Interviewer: The target is an ASCH domain-containing protein: MKFTAMKILTLIIKQKWFDAILSGEKTVETREVRPTNTKYISYRDNNTGKVYKKDSDVPESAWDSEKGVDTVINHYDAIQFWVGYEKNRPGALVEVKGVELVDVCDEETKEPIVYEHNGNEYTMTEIDYHLGKVIEKMNC

The starting minibinder is: MRFWVRVDNRLAQIEADDEDDAEAQMEARAERYARERGRPVRAQLWDEDDPDGPGEELYVYNDDDPPR

Here is the predicted structure of the unmutated complex.
Amino acid sequence: MKFTAMKILTLIIKQKWFDAILSGEKTVETREVRPTNTKYISYRDNNTGKVYKKDSDVPESAWDSEKGVDTVINHYDAIQFWVGYEKNRPGALVEVKGVELVDVCDEETKEPIVYEHNGNEYTMTEIDYHLGKVIEKMNC
Amino acid sequence: MRFWVRVDNRLAQIEADDEDDAEAQMEARAERYARERGRPVRAQLWDEDDPDGPGEELYVYNDDDPPR
Repeated sequence: MKFTAMKILTLIIKQKWFDAILSGEKTVETREVRPTNTKYISYRDNNTGKVYKKDSDVPESAWDSEKGVDTVINHYDAIQFWVGYEKNRPGALVEVKGVELVDVCDEETKEPIVYEHNGNEYTMTEIDYHLGKVIEKMNC
Repeated sequence: MRFWVRVDNRLAQIEADDEDDAEAQMEARAERYARERGRPVRAQLWDEDDPDGPGEELYVYNDDDPPR
């Protein structure tokens, strides 16, 4: 007897967008990616191949090296959406069909928006989860 | 290393060599529960010292009876 284990990302969402997901109107869920939030990406030291959840855990020598550090998208098979925080809140487990990182550019200059964190430079990045079927509903 | 594992409504502590071992133990426990209950289960794992609660979550089911 064989089993499947789906990795789940849990996200809180407003009722409006939750309804749009269930109706099929909303097929992509977009979230802002920042180094302070470890849900979405990890960091690979390209010299060793080792992956770290936090940018601060990566050796400084890796950041300074020619090979450097790459972002790696954390893998999820499905998203558990919840509307709010109450005990009987609505929810849905939704398949993830695809995922991509998207750089955010200034509308006027067309250049990537950049910022610093822990002495390292980052571009403003969003993550798009392409949604598939609704696997399970809760309190709907 | 000590971790908390929750499968549906049951919470337990486990001993694991590292996070990869803890994940393997969580998955095995979830499979046992899914088999015993005859339905999909949810499993969560987090470090004993993490006060923020559950970290990684799995949804585990028998391949012969997948969710609709």

All structures and binding effects here are computed predictions, not measurements.

What does the binder mutation Glu27Ile do?

Designer: Glu27, in the binder's first helix, rests against target Ala5. With isoleucine, computed binding is about level, so the starting design remains the current lead. Ile27 makes no steady contact, while binder Glu57 loses its hydrogen bond to target Thr10 and binder Val60 leaves target Phe3, suggesting these contacts are dispensable.

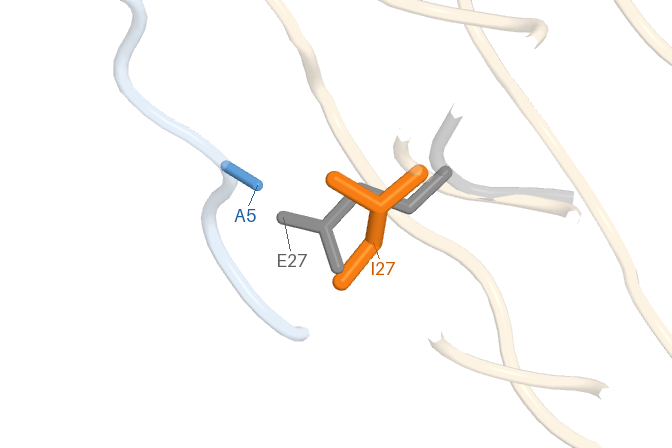
Glu27Ile near target Ala5, with the old side chain gray, the new one orange and target residues blue. These views use one predicted model apiece and draw its polar contacts as dashes; the text follows the consensus of the predictions, so the two can differ.

Interviewer: What about Asn62Phe?

Designer: Asn62, on the binder's fourth strand, lies against target Met1 and Phe3. Computed binding goes down. The variant has no reliable bound arrangement, so crowding by the ring is only a guess.

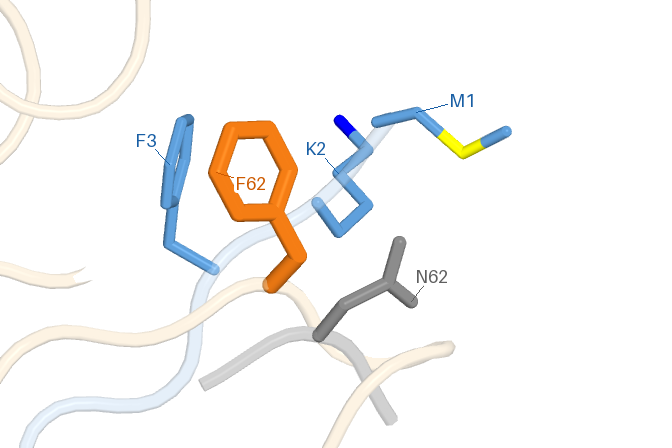
Asn62Phe with target Met1, Lys2 and Phe3.

Interviewer: And Asn62Gly?

Designer: This removes the side chain beside target Met1 and Phe3. Computed binding falls here too, with no trustworthy placement. Since both larger and smaller residues do worse, asparagine's size or polarity may suit this spot.

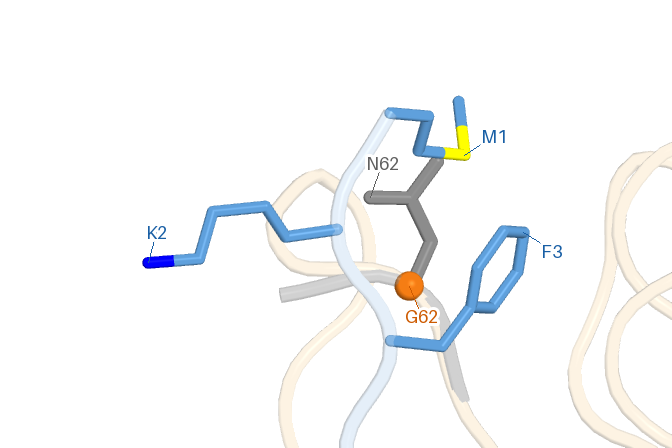
Asn62Gly with target Met1, Lys2 and Phe3.

Interviewer: How does Glu57Leu fare?

Designer: Glu57, on the same strand, pairs its backbone with target Ile8, leans on that residue and hydrogen-bonds to target Thr10. Leucine lowers computed binding and leaves the complex uncertain. The site may prefer a polar side chain, although Glu27Ile lost the Thr10 bond without apparent cost.

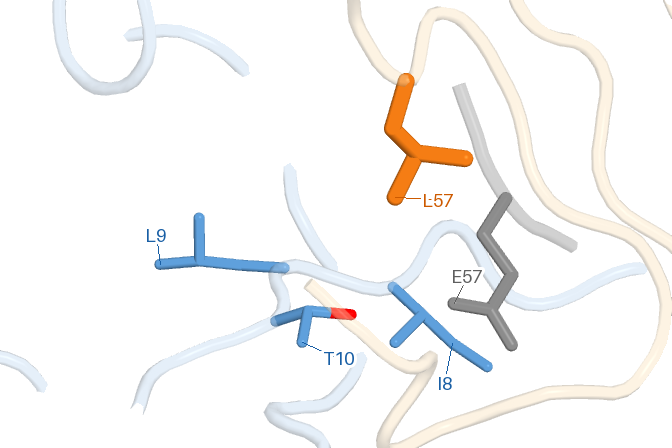
Glu57Leu overlaid on the current lead's pose, with target Ile8, Leu9 and Thr10.

Interviewer: What happens with Tyr61Phe?

Designer: Binder Tyr61 sits against target Thr4, and their backbones share a hydrogen bond. Computed binding hardly moves, and the mutation is not kept. Phenylalanine preserves both interactions and also reaches target Met6, so the hydroxyl seems unnecessary.

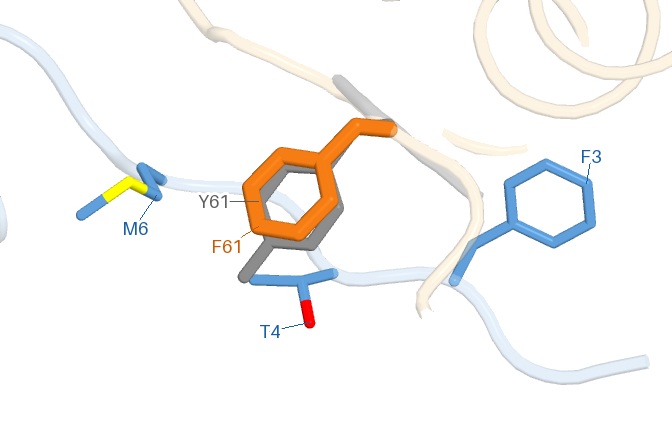
Tyr61Phe with target Phe3, Thr4 and Met6.

Interviewer: And Asp63Lys?

Designer: Asp63, in the loop after that strand, pairs backbones with target Lys2, touches Lys2 and Phe3, and hydrogen-bonds to target Thr4, including its backbone. Computed binding drops, and no dependable complex emerges. A short carboxylate can accept hydrogen bonds that lysine's long, positive side chain cannot, which probably matters here.

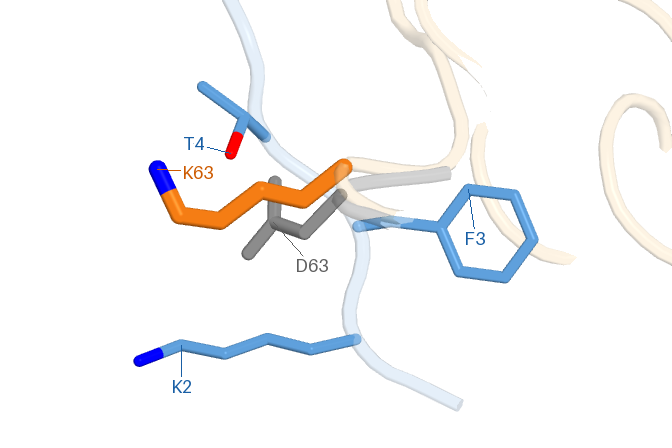
Asp63Lys with target Lys2, Phe3 and Thr4.

Interviewer: What about Tyr59His/Tyr61Phe?

Designer: Binder Tyr59 pairs backbones with target Met6, nestles against target Met6, Ile8 and Leu93, and hydrogen-bonds to target Glu136. Binder Tyr61 pairs with target Thr4. Together the mutations reduce computed binding, without a convincing placement. Suspicion falls on histidine, because Tyr61Phe alone is tolerated.

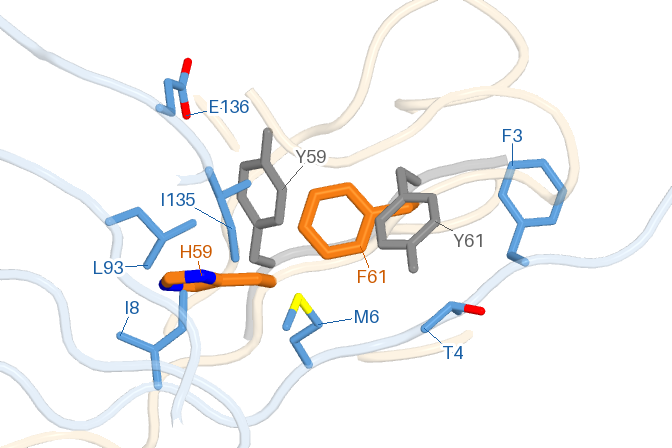
Tyr59His/Tyr61Phe overlaid on the current lead's pose, with target residues including Thr4, Met6, Ile8, Leu93 and Glu136.

Interviewer: And Tyr59His alone?

Designer: This changes only the ring facing target Met6, Ile8, Leu93 and Glu136. Computed binding again goes down, and the docking is unresolved. Smaller and more polar, histidine probably covers the hydrophobic patch poorly and may not reach the glutamate.

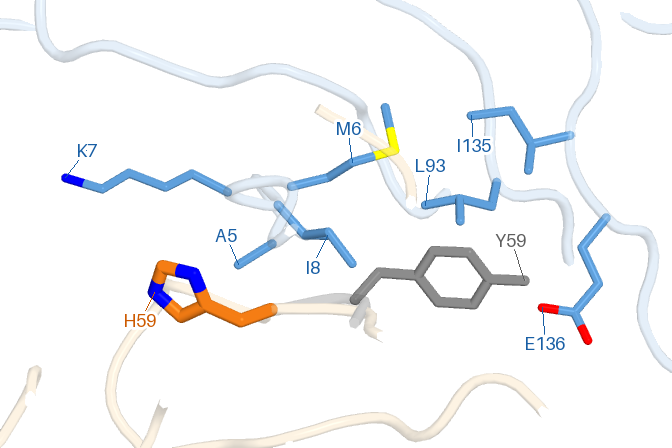
Tyr59His overlaid on the current lead's pose, with target residues including Met6, Ile8, Leu93 and Glu136.

Interviewer: What does Tyr61Leu do?

Designer: It replaces the ring against target Thr4 with a branched side chain. Computed binding declines, and the new contacts cannot be read reliably. Given that phenylalanine is tolerated, this position seems to need a flat aromatic surface beyond simple hydrophobicity.

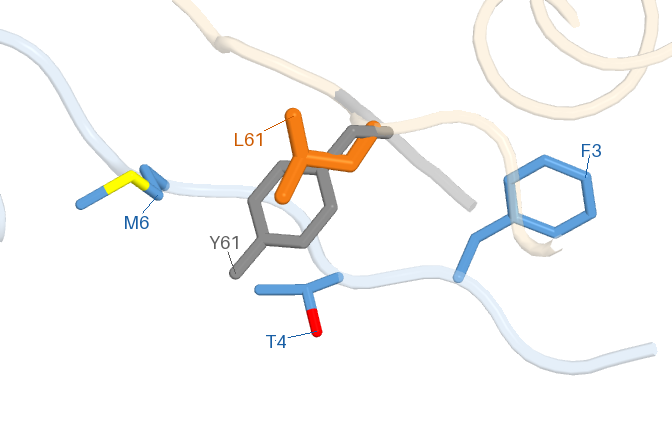
Tyr61Leu overlaid on the current lead's pose, with target Phe3, Thr4 and Met6.

Interviewer: How about Glu56Val?

Designer: Glu56, early in the binder's fourth strand, has no lasting target contact. Computed binding goes up sharply, making this variant the current lead. Val56 only grazes target Lys7, too little to explain the gain. Valine favors strand conformations, so it may steady the segment that pairs with the target.

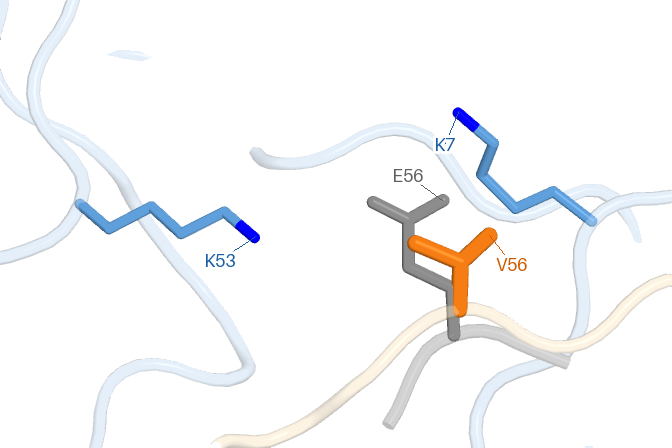
Glu56Val with target Lys7 and Lys53.

Interviewer: With Val56 in place, what does Leu58Tyr do?

Designer: Binder Leu58 lies along target Lys7. Computed binding is essentially unchanged, so leucine stays. Tyr58 keeps that contact and binder Val56 settles against the same lysine, but binder Glu23 loses the salt bridge it makes there in the current lead. These changes may cancel.

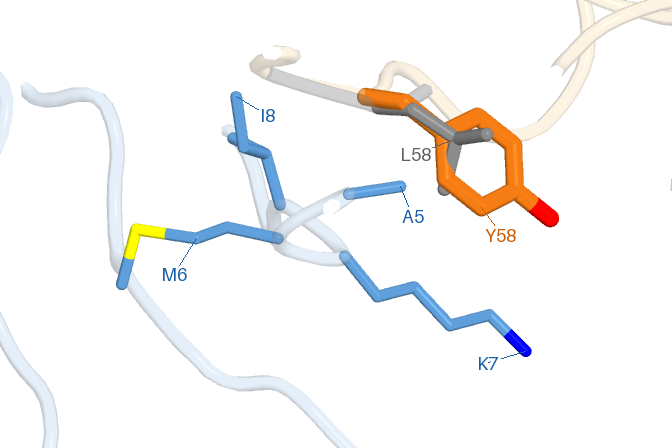
Leu58Tyr with target Ala5, Met6, Lys7 and Ile8.

Interviewer: And Asp63Glu?

Designer: Binder Asp63 engages target Lys2, Phe3 and Thr4, and this mutation lengthens it while preserving charge. Computed binding goes down. Glu63 retains the contacts except the hydrogen bond to the backbone of target Thr4. Alongside the lysine variant, this suggests that aspartate's exact reach matters.

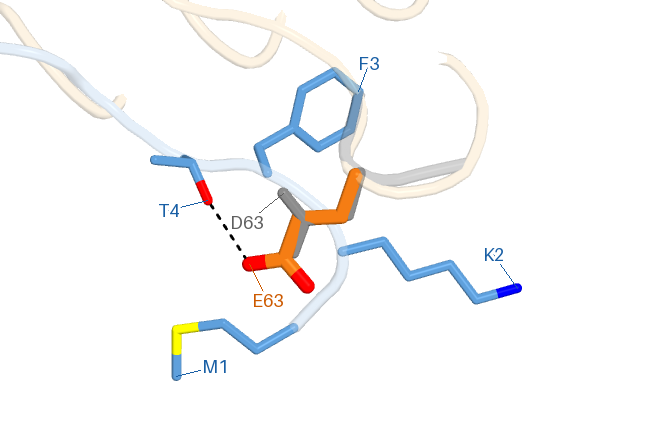
Asp63Glu with target Met1, Lys2, Phe3 and Thr4.

Interviewer: What about Glu27Tyr/Arg42Tyr?

Designer: Binder Glu27 touches target Ala5. Arg42, on the binder's third strand, meets target Ile8, hydrogen-bonds to target Gln80 and forms a salt bridge with target Glu136. The pair lowers computed binding.

Tyr27 keeps its contact and adds a hydrogen bond to the backbone of target Phe3, while Tyr42 retains only the Gln80 bond. Binder Asp50 gains a salt bridge to target Lys54, and binder Tyr59 stops pressing against target Glu136. Losing arginine's charge pairing is a plausible cause, but neither mutation is isolated.

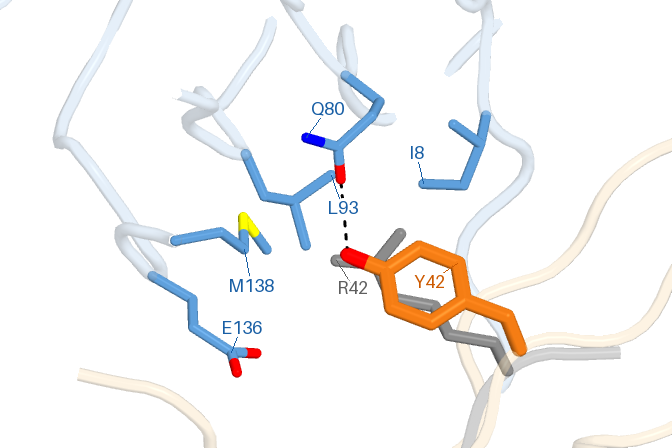
Arg42Tyr with target Ile8, Gln80, Leu93, Glu136 and Met138.

Interviewer: And Glu27Ile/Leu58Tyr?

Designer: The original residues touch target Ala5 and Lys7, respectively. Computed binding rises, and both mutations join the current lead. Ile27 just brushes Ala5, and Tyr58 stays on Lys7. Binder Arg35 gains contact with target Met1, as does binder Val56 with target Lys7. The binder's Glu23 salt bridge disappears, along with binder Ala34's contact with target Phe3 and binder Arg42's with target Ile8.

Each mutation is neutral alone, so they may cooperate, although Glu27Ile's single variant lacks Val56. The contacts offer no clear explanation.

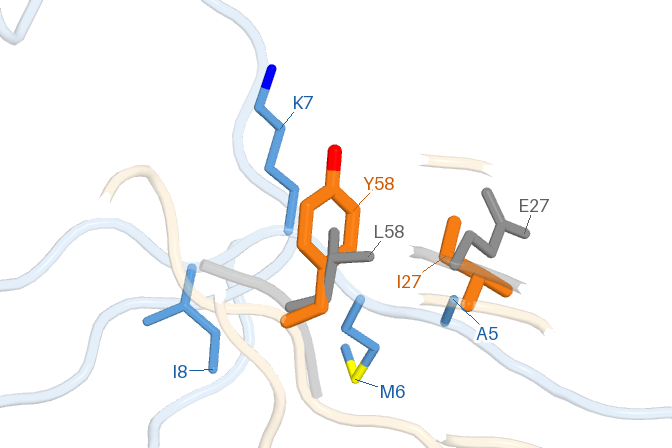
Glu27Ile/Leu58Tyr with target Ala5, Met6, Lys7 and Ile8.

Interviewer: What happens with Arg29Leu?

Designer: Arg29, in the binder's first helix, makes no stable target contact. Computed binding increases, and leucine is carried forward. Leu29 also stays off the target, but binder Tyr58 now reaches target Ala5 and Met6, while binder Val56 and Asn62 release target Lys7 and Met1, respectively. The effect is presumably indirect, perhaps through how the helix sits within the binder.

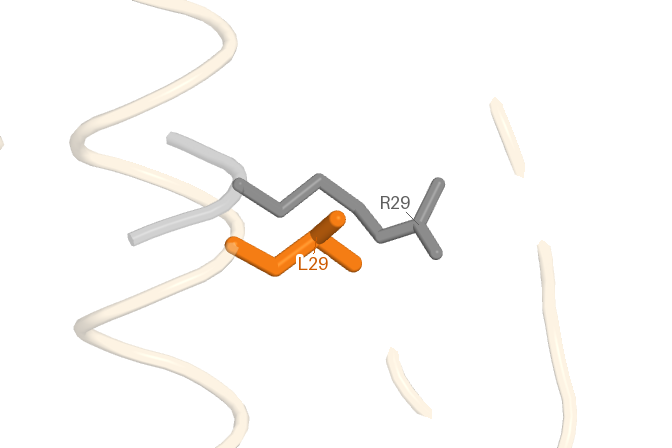
Arg29Leu, with no target residue near enough to draw.

Interviewer: And Gly55Pro?

Designer: Gly55 lies in the loop before the binder's fourth strand, without persistent target contact. Computed binding goes up, and this variant becomes the current lead. Proline makes no steady contact either, though binder Tyr59 now rests against target Glu136. Replacing flexible glycine with rigid proline may help hold the strand ready for pairing.

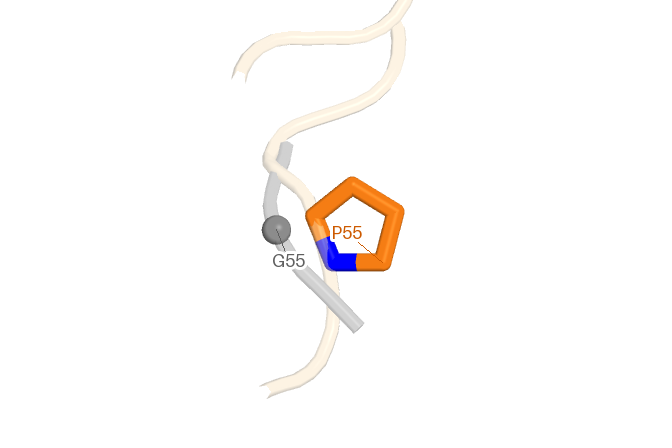
Gly55Pro, with no target residue near enough to draw.

Interviewer: Which design is best overall?

Designer: Glu27Ile/Arg29Leu/Gly55Pro/Glu56Val/Leu58Tyr, with computed binding far above the start and a confidently predicted interface. Its sequence is: MRFWVRVDNRLAQIEADDEDDAEAQMIALAERYARERGRPVRAQLWDEDDPDGPPVEYYVYNDDDPPR

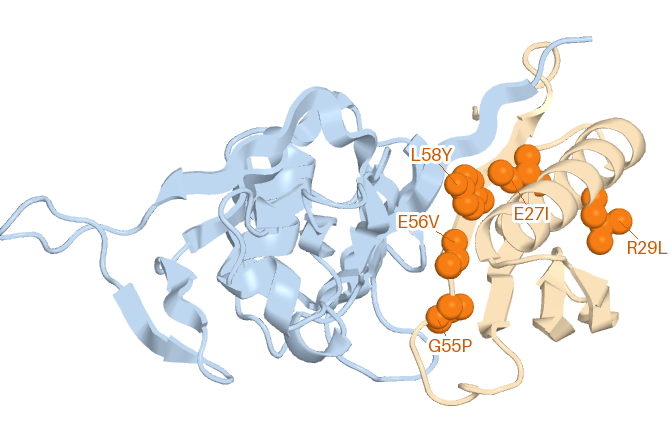
The final complex, with the target pale blue, the binder pale orange and mutated side chains as orange spheres.

Interviewer: What does this target want from a binder?

Designer: The predictions favor backbone pairing along the target's N-terminal segment, with binder positions 57, 59, 61 and 63 meeting target Ile8, Met6, Thr4 and Lys2. On the binder, they favor glutamate at 57, tyrosine at 59 for the hydrophobic patch and target Glu136, an aromatic ring at 61, asparagine at 62 and short, acidic aspartate at 63. Binder Arg42 seems worth keeping for target Gln80 and Glu136.

Around that core, predicted gains come from valine at 56, proline at 55, leucine at 29, and isoleucine at 27 together with tyrosine at 58. Most of these hardly meet the target and may work by shaping the binder. The predictions argue against histidine at 59, leucine at 57 or 61, phenylalanine or glycine at 62, and longer side chains at 63, even with the same charge.